Designing a minibinder against a bacterial glyoxalase

The surface this binder covers is built mainly from β-strands that mix hydrophobic and charged side chains, with a loop and a stretch of helix alongside. It belongs to a glyoxalase from Pseudomonadota, and the binder is a miniprotein of 76 residues. All structures and outcomes here are computed predictions, plausible but untested by experiment.

Target sequence: MSSTLIPCLRYQDTQAAIDWLCHCFGFQQKLIVPGRNGKIMHAELTLGGGMVMLGTHADDILGQVIASPDQLGGRQSQTTWITVADADDTYARVVDKGAAIVQEIDDAPFGGRVFACRDLEGHVWHVGTYDPWASGPA

Starting binder: MSEIIKRLIKVAGDQPAEIIFGYNFTVIRFQAIPGKEEELIQKLEDEIADVDNAEVYYDPTLGNVLVVFEYEEEEQ

Structure prediction before any mutation:
């Protein structure tokens, strides 16, 4: 079953973001729409049954109503949760890439391991082993 | 535009194609037959040789050949 809710994020350097998200979080590329001069027009990355859509910042109608983390002084109005099999392994990968840790990895009161970090452009991600969709062992 | 898209699909022959429309792009994604990627790329490049807002790209990770049309939009 595929999710019908798809976060859409914009990056200044979308190719670098694709590489980072795939490396650190295990996203898989589904669609990369390139443009001239190395521009990424649109990208779709999957993680299990989930997807995120990436675009490149532009002065367009949408660019008038959303802002990057840098434009907001590092703050955001939402974060993205991803469920992973091994949050400690993911934590090690983001630390190896120099990511800012927002919440240190620890046991979660709702079960499993959890941490939060900023990606390479400051978007905040929660990463944990708690799977709200799980009904039991796979 | 629709005529060029029809020609691109025709020169690709039996290779599956998917058309994706965005706000400032159209992409035709072909699943290339293994071993015939260069042949497909050349046919597509020939068809768009005089189209200045289109380019052919190859994605070796997914085995796709793409024709991407970029449209100029207002900067805002």

At the start, binder F25, V27 and V68 gather around target V33, while binder I20 meets target L31. Binder Y57 lies against target P34 and G35, and binder E55 and E70 form salt bridges with target R36 and K39, respectively. Each mutant is made from the best design so far, called the reference, and is compared with it.

1. In what direction, if any, would N24D, E55S and E75Q move binding to the target? In neither; predicted binding stays put, and so does the reference. Serine at binder position 55 gives up the salt bridge to target R36, but binder E70 picks one up with the same arginine, which may compensate. Binder residue 24 still only grazes target M41, and residue 75 has no lasting contact.

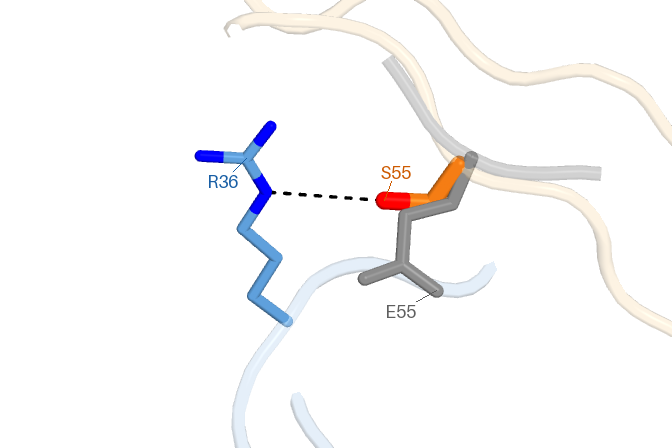
E55S beside target R36, with the old side chain in gray, the new one in orange and the target in blue. Throughout, dashed lines are the polar contacts of just the one model drawn; the text counts only contacts that most of the models share.

2. Should the mutant with D52E and V68R be considered a gain-of-binding variant? No, it is predicted to lose binding and is set aside. In the reference, the backbone of binder D52 hydrogen-bonds to target R36, and binder V68 rests against target V33. The mutant cannot be placed reliably on the target. A long, charged arginine plausibly suits that hydrophobic spot poorly, though its effect cannot be separated from that of D52E.

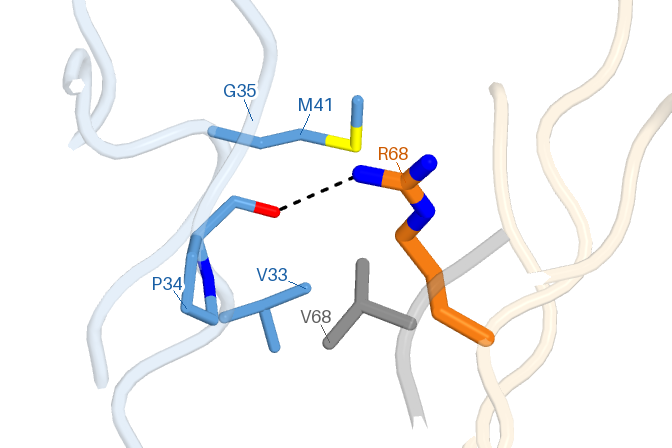
V68R with target V33, P34, G35 and M41.

3. Would you expect Y57I to destabilise the binder–target complex? Yes, the modelled complex is likely destabilised. Binder Y57 covers target P34 and G35 and hydrogen-bonds to the backbone of target G35 and R36. Isoleucine has neither a flat ring to lay against proline nor a hydroxyl, which may be why no dependable binding arrangement emerges. The tyrosine stays.

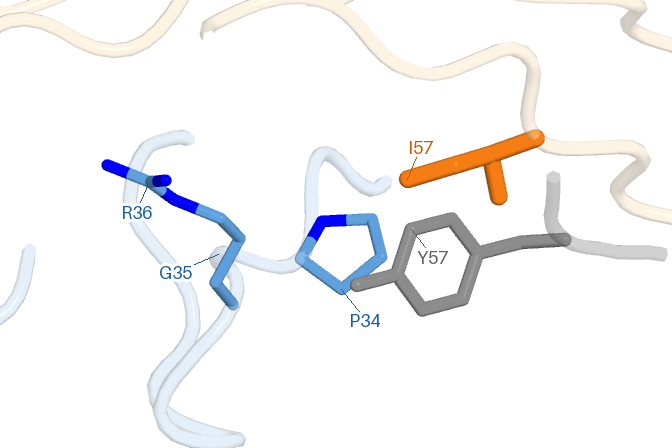
Y57I with target P34, G35 and R36.

4. Which way, if at all, would P16F move binding? Upward, in the prediction, and this mutant becomes the reference. Neither residue at this binder loop position holds a contact with the target, yet the interface shifts. Binder Y23 now meets target L62, and the binder's own L62 meets target L31 as binder I20 eases away from it. Binder R29 loses a hydrogen bond to the backbone of target K30 but also escapes that lysine's positive charge. The benefit therefore seems indirect.

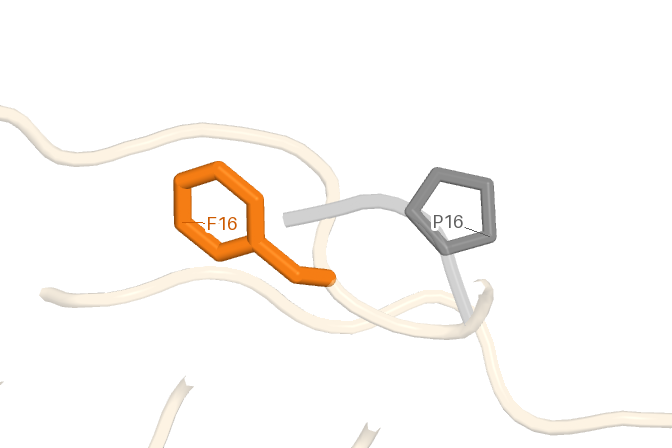
P16F, with the old binder laid onto the new pose and no target residue close enough to draw.

5. Do E55D and V65I together make a gain-of-binding variant? Yes, the mutant is predicted to gain binding, and both mutations are carried forward. The shorter aspartate, on the binder's third strand, keeps the contact and salt bridge with target R36. Binder residue 65, on the fourth strand, has no persistent target contact before or after, and binder Y23 lets go of target L62. These contacts do not explain the gain or show which mutation supplies it.

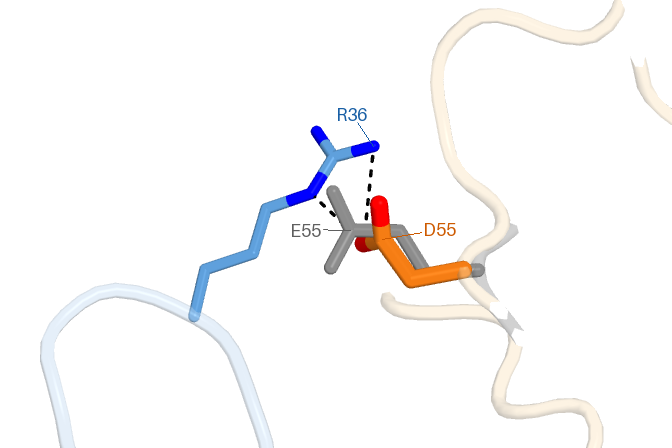
E55D beside target R36.

6. Would you expect N64Q to destabilise the complex? No, its computed stability stays about the same, and the reference is unchanged. Binder N64, on the fourth strand, only brushes target K30 and L31, and the longer glutamine extends that light touch to target I32. Binder F25 and L62 gain contacts with target V33 and I32, respectively, without evident benefit.

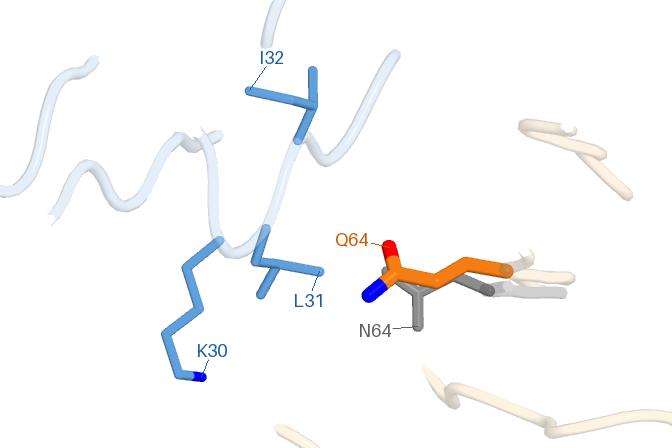
N64Q with target K30, L31 and I32.

7. In what direction, if any, would E75N move binding? Predicted binding holds level, so the mutation is not kept. This position near the binder's C-terminus has no regular partner on the target as either an acid or an amide. Binder Y57 loses its hydrogen bond to the backbone of target R36, which suggests that this particular bond is dispensable.

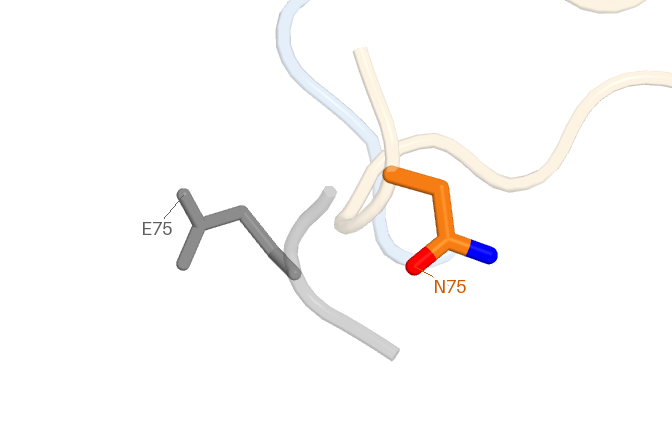
E75N, with the old binder laid onto the new pose and no target residue near enough to show.

8. Should L66V be considered a gain-of-binding variant? No, it loses binding in the prediction, and the leucine stays. From the fourth strand, binder L66 skims target I32, V33 and P34, which the shorter valine no longer reaches. Binder V68 also loses its contact with target V33, although binder Y23 regains target L62. The leucine may thus support the neighbouring hydrophobic contacts more than its own light touch suggests.

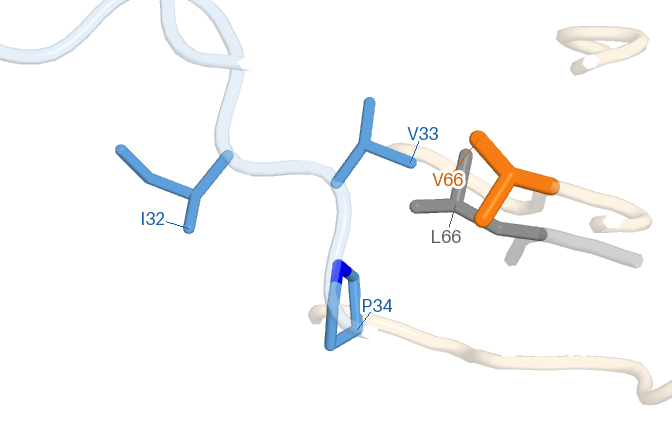
L66V with target I32, V33 and P34.

9. Would you expect N64L, E70R and E75K to destabilise the complex? Yes, it is predicted to be greatly destabilised, and none is kept. Binder E70, on the fourth strand, lies against target G35, R36 and M41, hydrogen-bonds to the R36 backbone and pairs with target K39. Arginine would bring a positive charge to an already positive patch. That is a reasonable suspect, since binder N64 and E75 make little or no contact, but three residues change and the mutant's placement is uncertain.

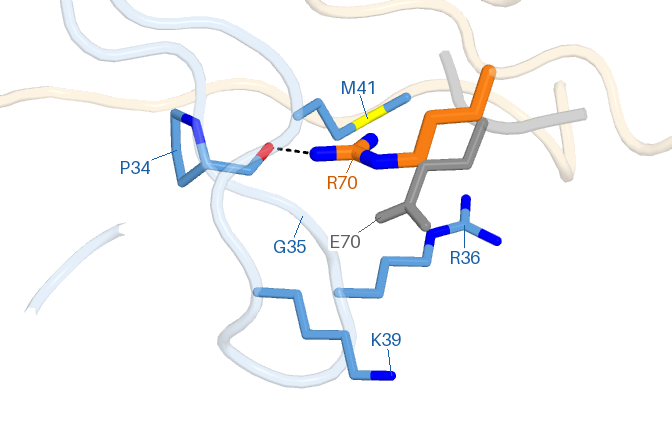
E70R with target P34, G35, R36, K39 and M41.

10. Which way would Y23K, Y57H and E70D move binding, if at all? Sharply downward, by prediction, so the reference stands. Binder Y23 had been lying against target D60 and I61, while binder Y57 and E70 held the stretch around target G35. Lysine removes an aromatic ring, and histidine and aspartate may be too short to preserve the hydrogen bonds. With no trustworthy structure for the mutant complex, the loss cannot be divided among them.

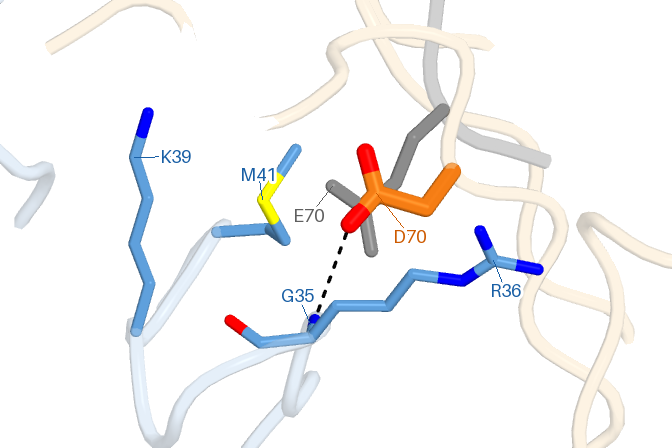
E70D with target G35, R36, K39 and M41.

11. Does V68L count as a gain-of-binding variant? No, it is predicted to lose binding, and valine is retained. The leucine still contacts target V33, but binder Y57 and E70 both come away from target G35, and E70 loses its salt bridge to target K39. New contacts, including a salt bridge from binder E18 to target K30, evidently do not compensate, and binder R29 again approaches that lysine's like charge. The extra bulk seems to displace its neighbours.

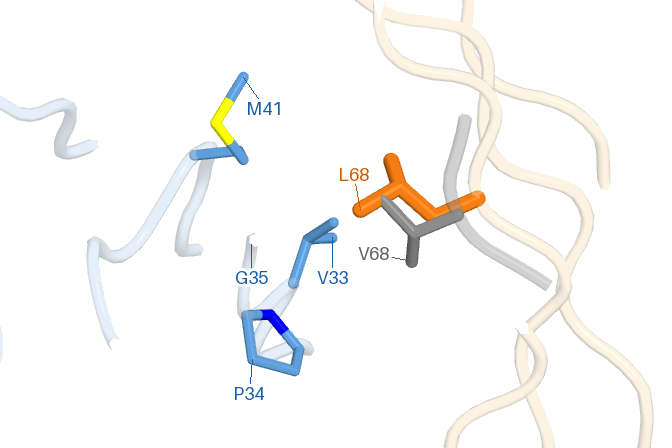
V68L with target V33, P34, G35 and M41.

12. Would you expect E73P to destabilise the complex? No, the modelled complex is likely stabilised, and this mutant becomes the reference. Binder E73, in the C-terminal loop, held a negative charge close to target D60. Proline removes that charge and settles against target D59, while binder Y23 and L66 gain contacts with target L62 and V33, respectively. Relief of repulsion and a closer fit may both contribute.

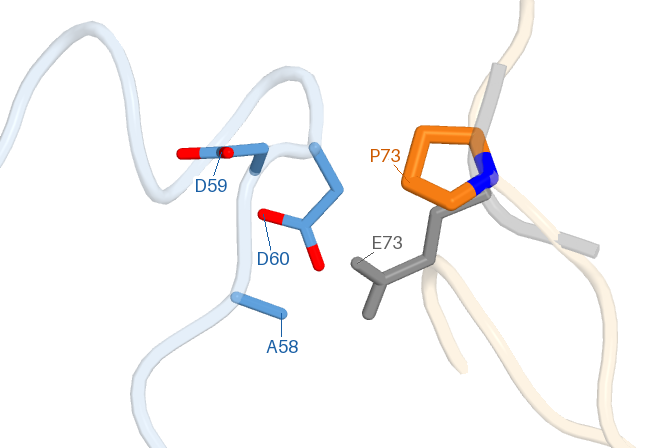
E73P with target A58, D59 and D60.

13. In what direction, if any, would E70T move binding? Downward, in the prediction, so the glutamate stays. Threonine keeps the contact with target M41 but loses those with target G35 and R36, including the backbone hydrogen bond, along with the salt bridge to target K39. Because this mutation comes alone, it argues directly for the value of glutamate here, probably through both reach and charge.

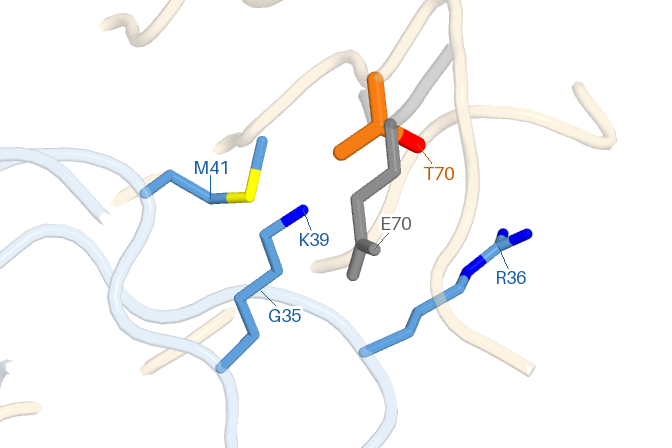
E70T with target G35, R36, K39 and M41.

14. Should the mutant with I19V, F21R and T61D be considered a gain-of-binding variant? Yes, it gains predicted binding, and all three mutations enter the reference. Binder positions 19 and 21 are on the first strand and 61 is in a loop, and none engages the target consistently before or after. Binder P73 adds a contact with target D60, while binder L66 loses one with target V33. The contacts leave the cause unclear.

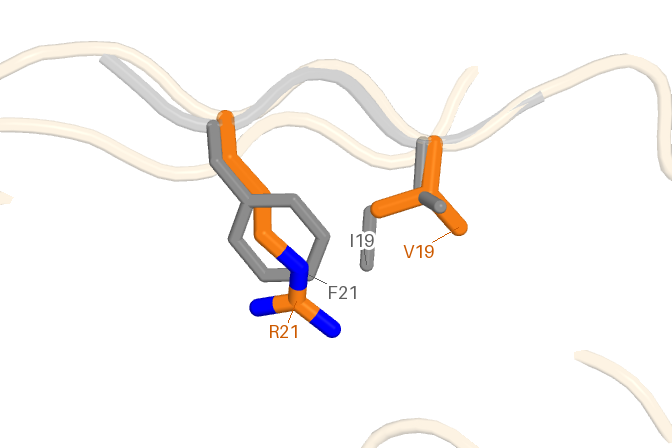
I19V and F21R, with no target residue close enough to draw.

15. Would you expect R21Y, V27A and D59N to destabilise the complex? Yes, it is computed to be less stable, and the mutant is dropped. Alanine at position 27, on the binder's second strand, hardly reaches target V33, where valine sat snugly. Binder Y23 also leaves target D60, I61 and L62, although binder I20 and F25 gain contacts. Binder residues 21 and 59 make little or no contact either way, so V27A is a plausible but unproven cause.

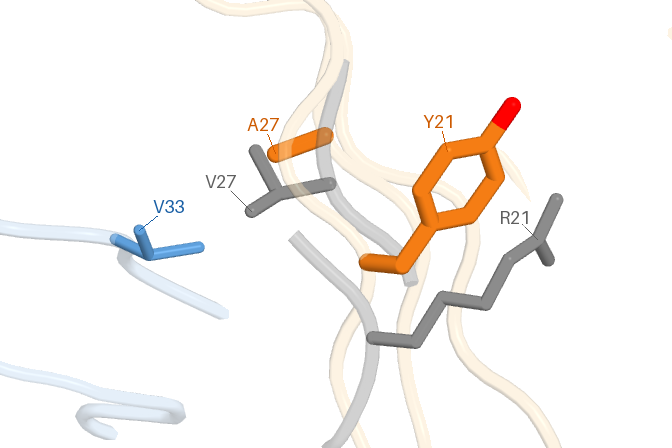
V27A and R21Y with target V33.

16. Which way, if at all, would I20H and P73K move binding? Far downward, by prediction, and neither is kept. Binder P73 fits against target D59 and D60, whereas lysine only grazes D59, despite its complementary charge. Histidine at binder position 20 loses a light touch on target L31 and keeps one on target E44. Losing proline's rigidity or a hydrophobic strand residue could each matter, and this pair does not tell them apart.

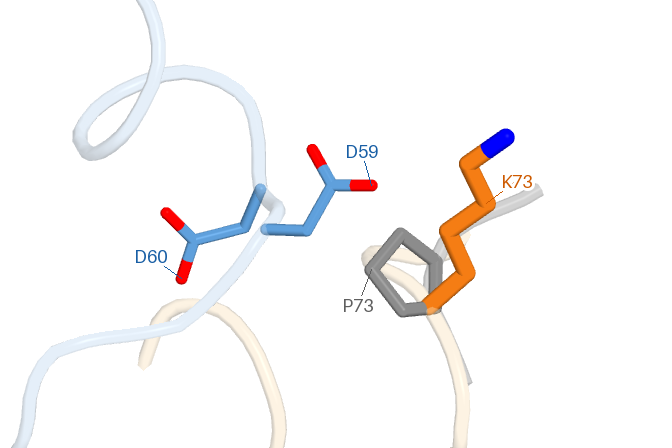
P73K with target D59 and D60.

17. Do V27A, D52P and D59N make a gain-of-binding variant? No, the mutant is expected to lose binding, and the reference stands. Proline at binder loop position 52 preserves the backbone hydrogen bond to target R36. As in mutant 15, binder A27 scarcely reaches target V33, and binder Y23 leaves target D60, I61 and L62. The repetition points to the shared mutations, V27A and D59N, without isolating either.

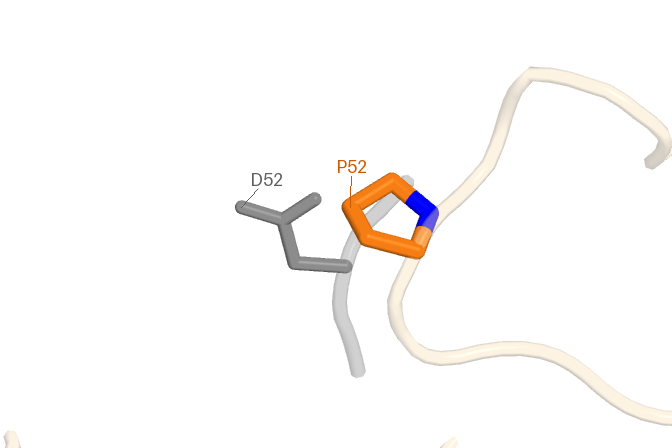
D52P, with no target residue near enough to show.

18. Would you expect A49E to destabilise the complex? No, predicted stability stays about the same, and the mutation is not adopted. This binder loop position has no sustained contact with the target as alanine or as glutamate, so the added charge presumably finds nothing there to attract or repel.

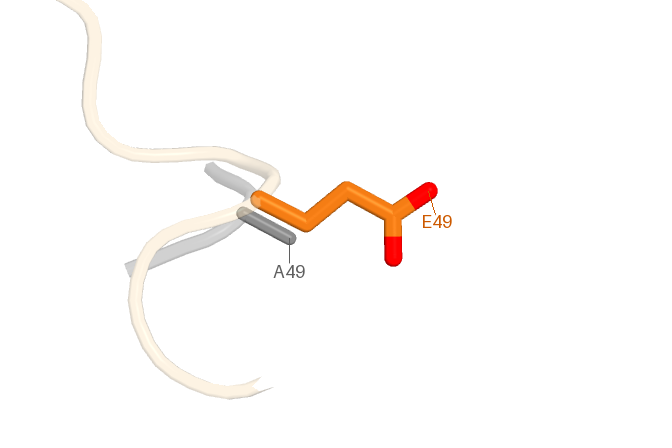
A49E, with no target residue close enough to draw.

The best design overall is mutant 14, which carries P16F, I19V, F21R, E55D, T61D, V65I and E73P. It is predicted to bind far better than the starting design, and its interface is modelled with confidence.

Final binder: MSEIIKRLIKVAGDQFAEVIRGYNFTVIRFQAIPGKEEELIQKLEDEIADVDNADVYYDPDLGNILVVFEYEPEEQ

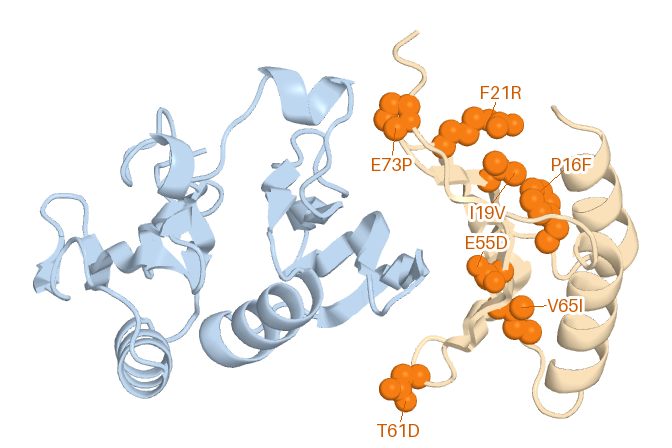
The whole final complex, with the target in pale blue, the binder in pale orange and the side chains that differ from the start as orange spheres.

For this target, the predictions favor tyrosine at binder position 57, lying over target P34 and G35, and glutamate at 70, reaching target K39 and the R36 backbone. Aspartate at binder position 55 pairs with target R36, although a mutant with serine there holds level. Around target V33, they favor valines at binder positions 27 and 68, supported by leucine at 66, while binder F25 covers target M41 and H42.

At the target's acidic loop and adjoining helix, the favored design offers proline at binder position 73, tyrosine at 23 and a hydrogen bond from N24 to target D60. Phenylalanine at binder position 16 appears to help indirectly. The predictions argue against isoleucine at binder position 57, a shorter or positive residue at 70, extra bulk at 68, a smaller side chain at 66 and probably at 27, and glutamate at 73 beside the target's aspartates.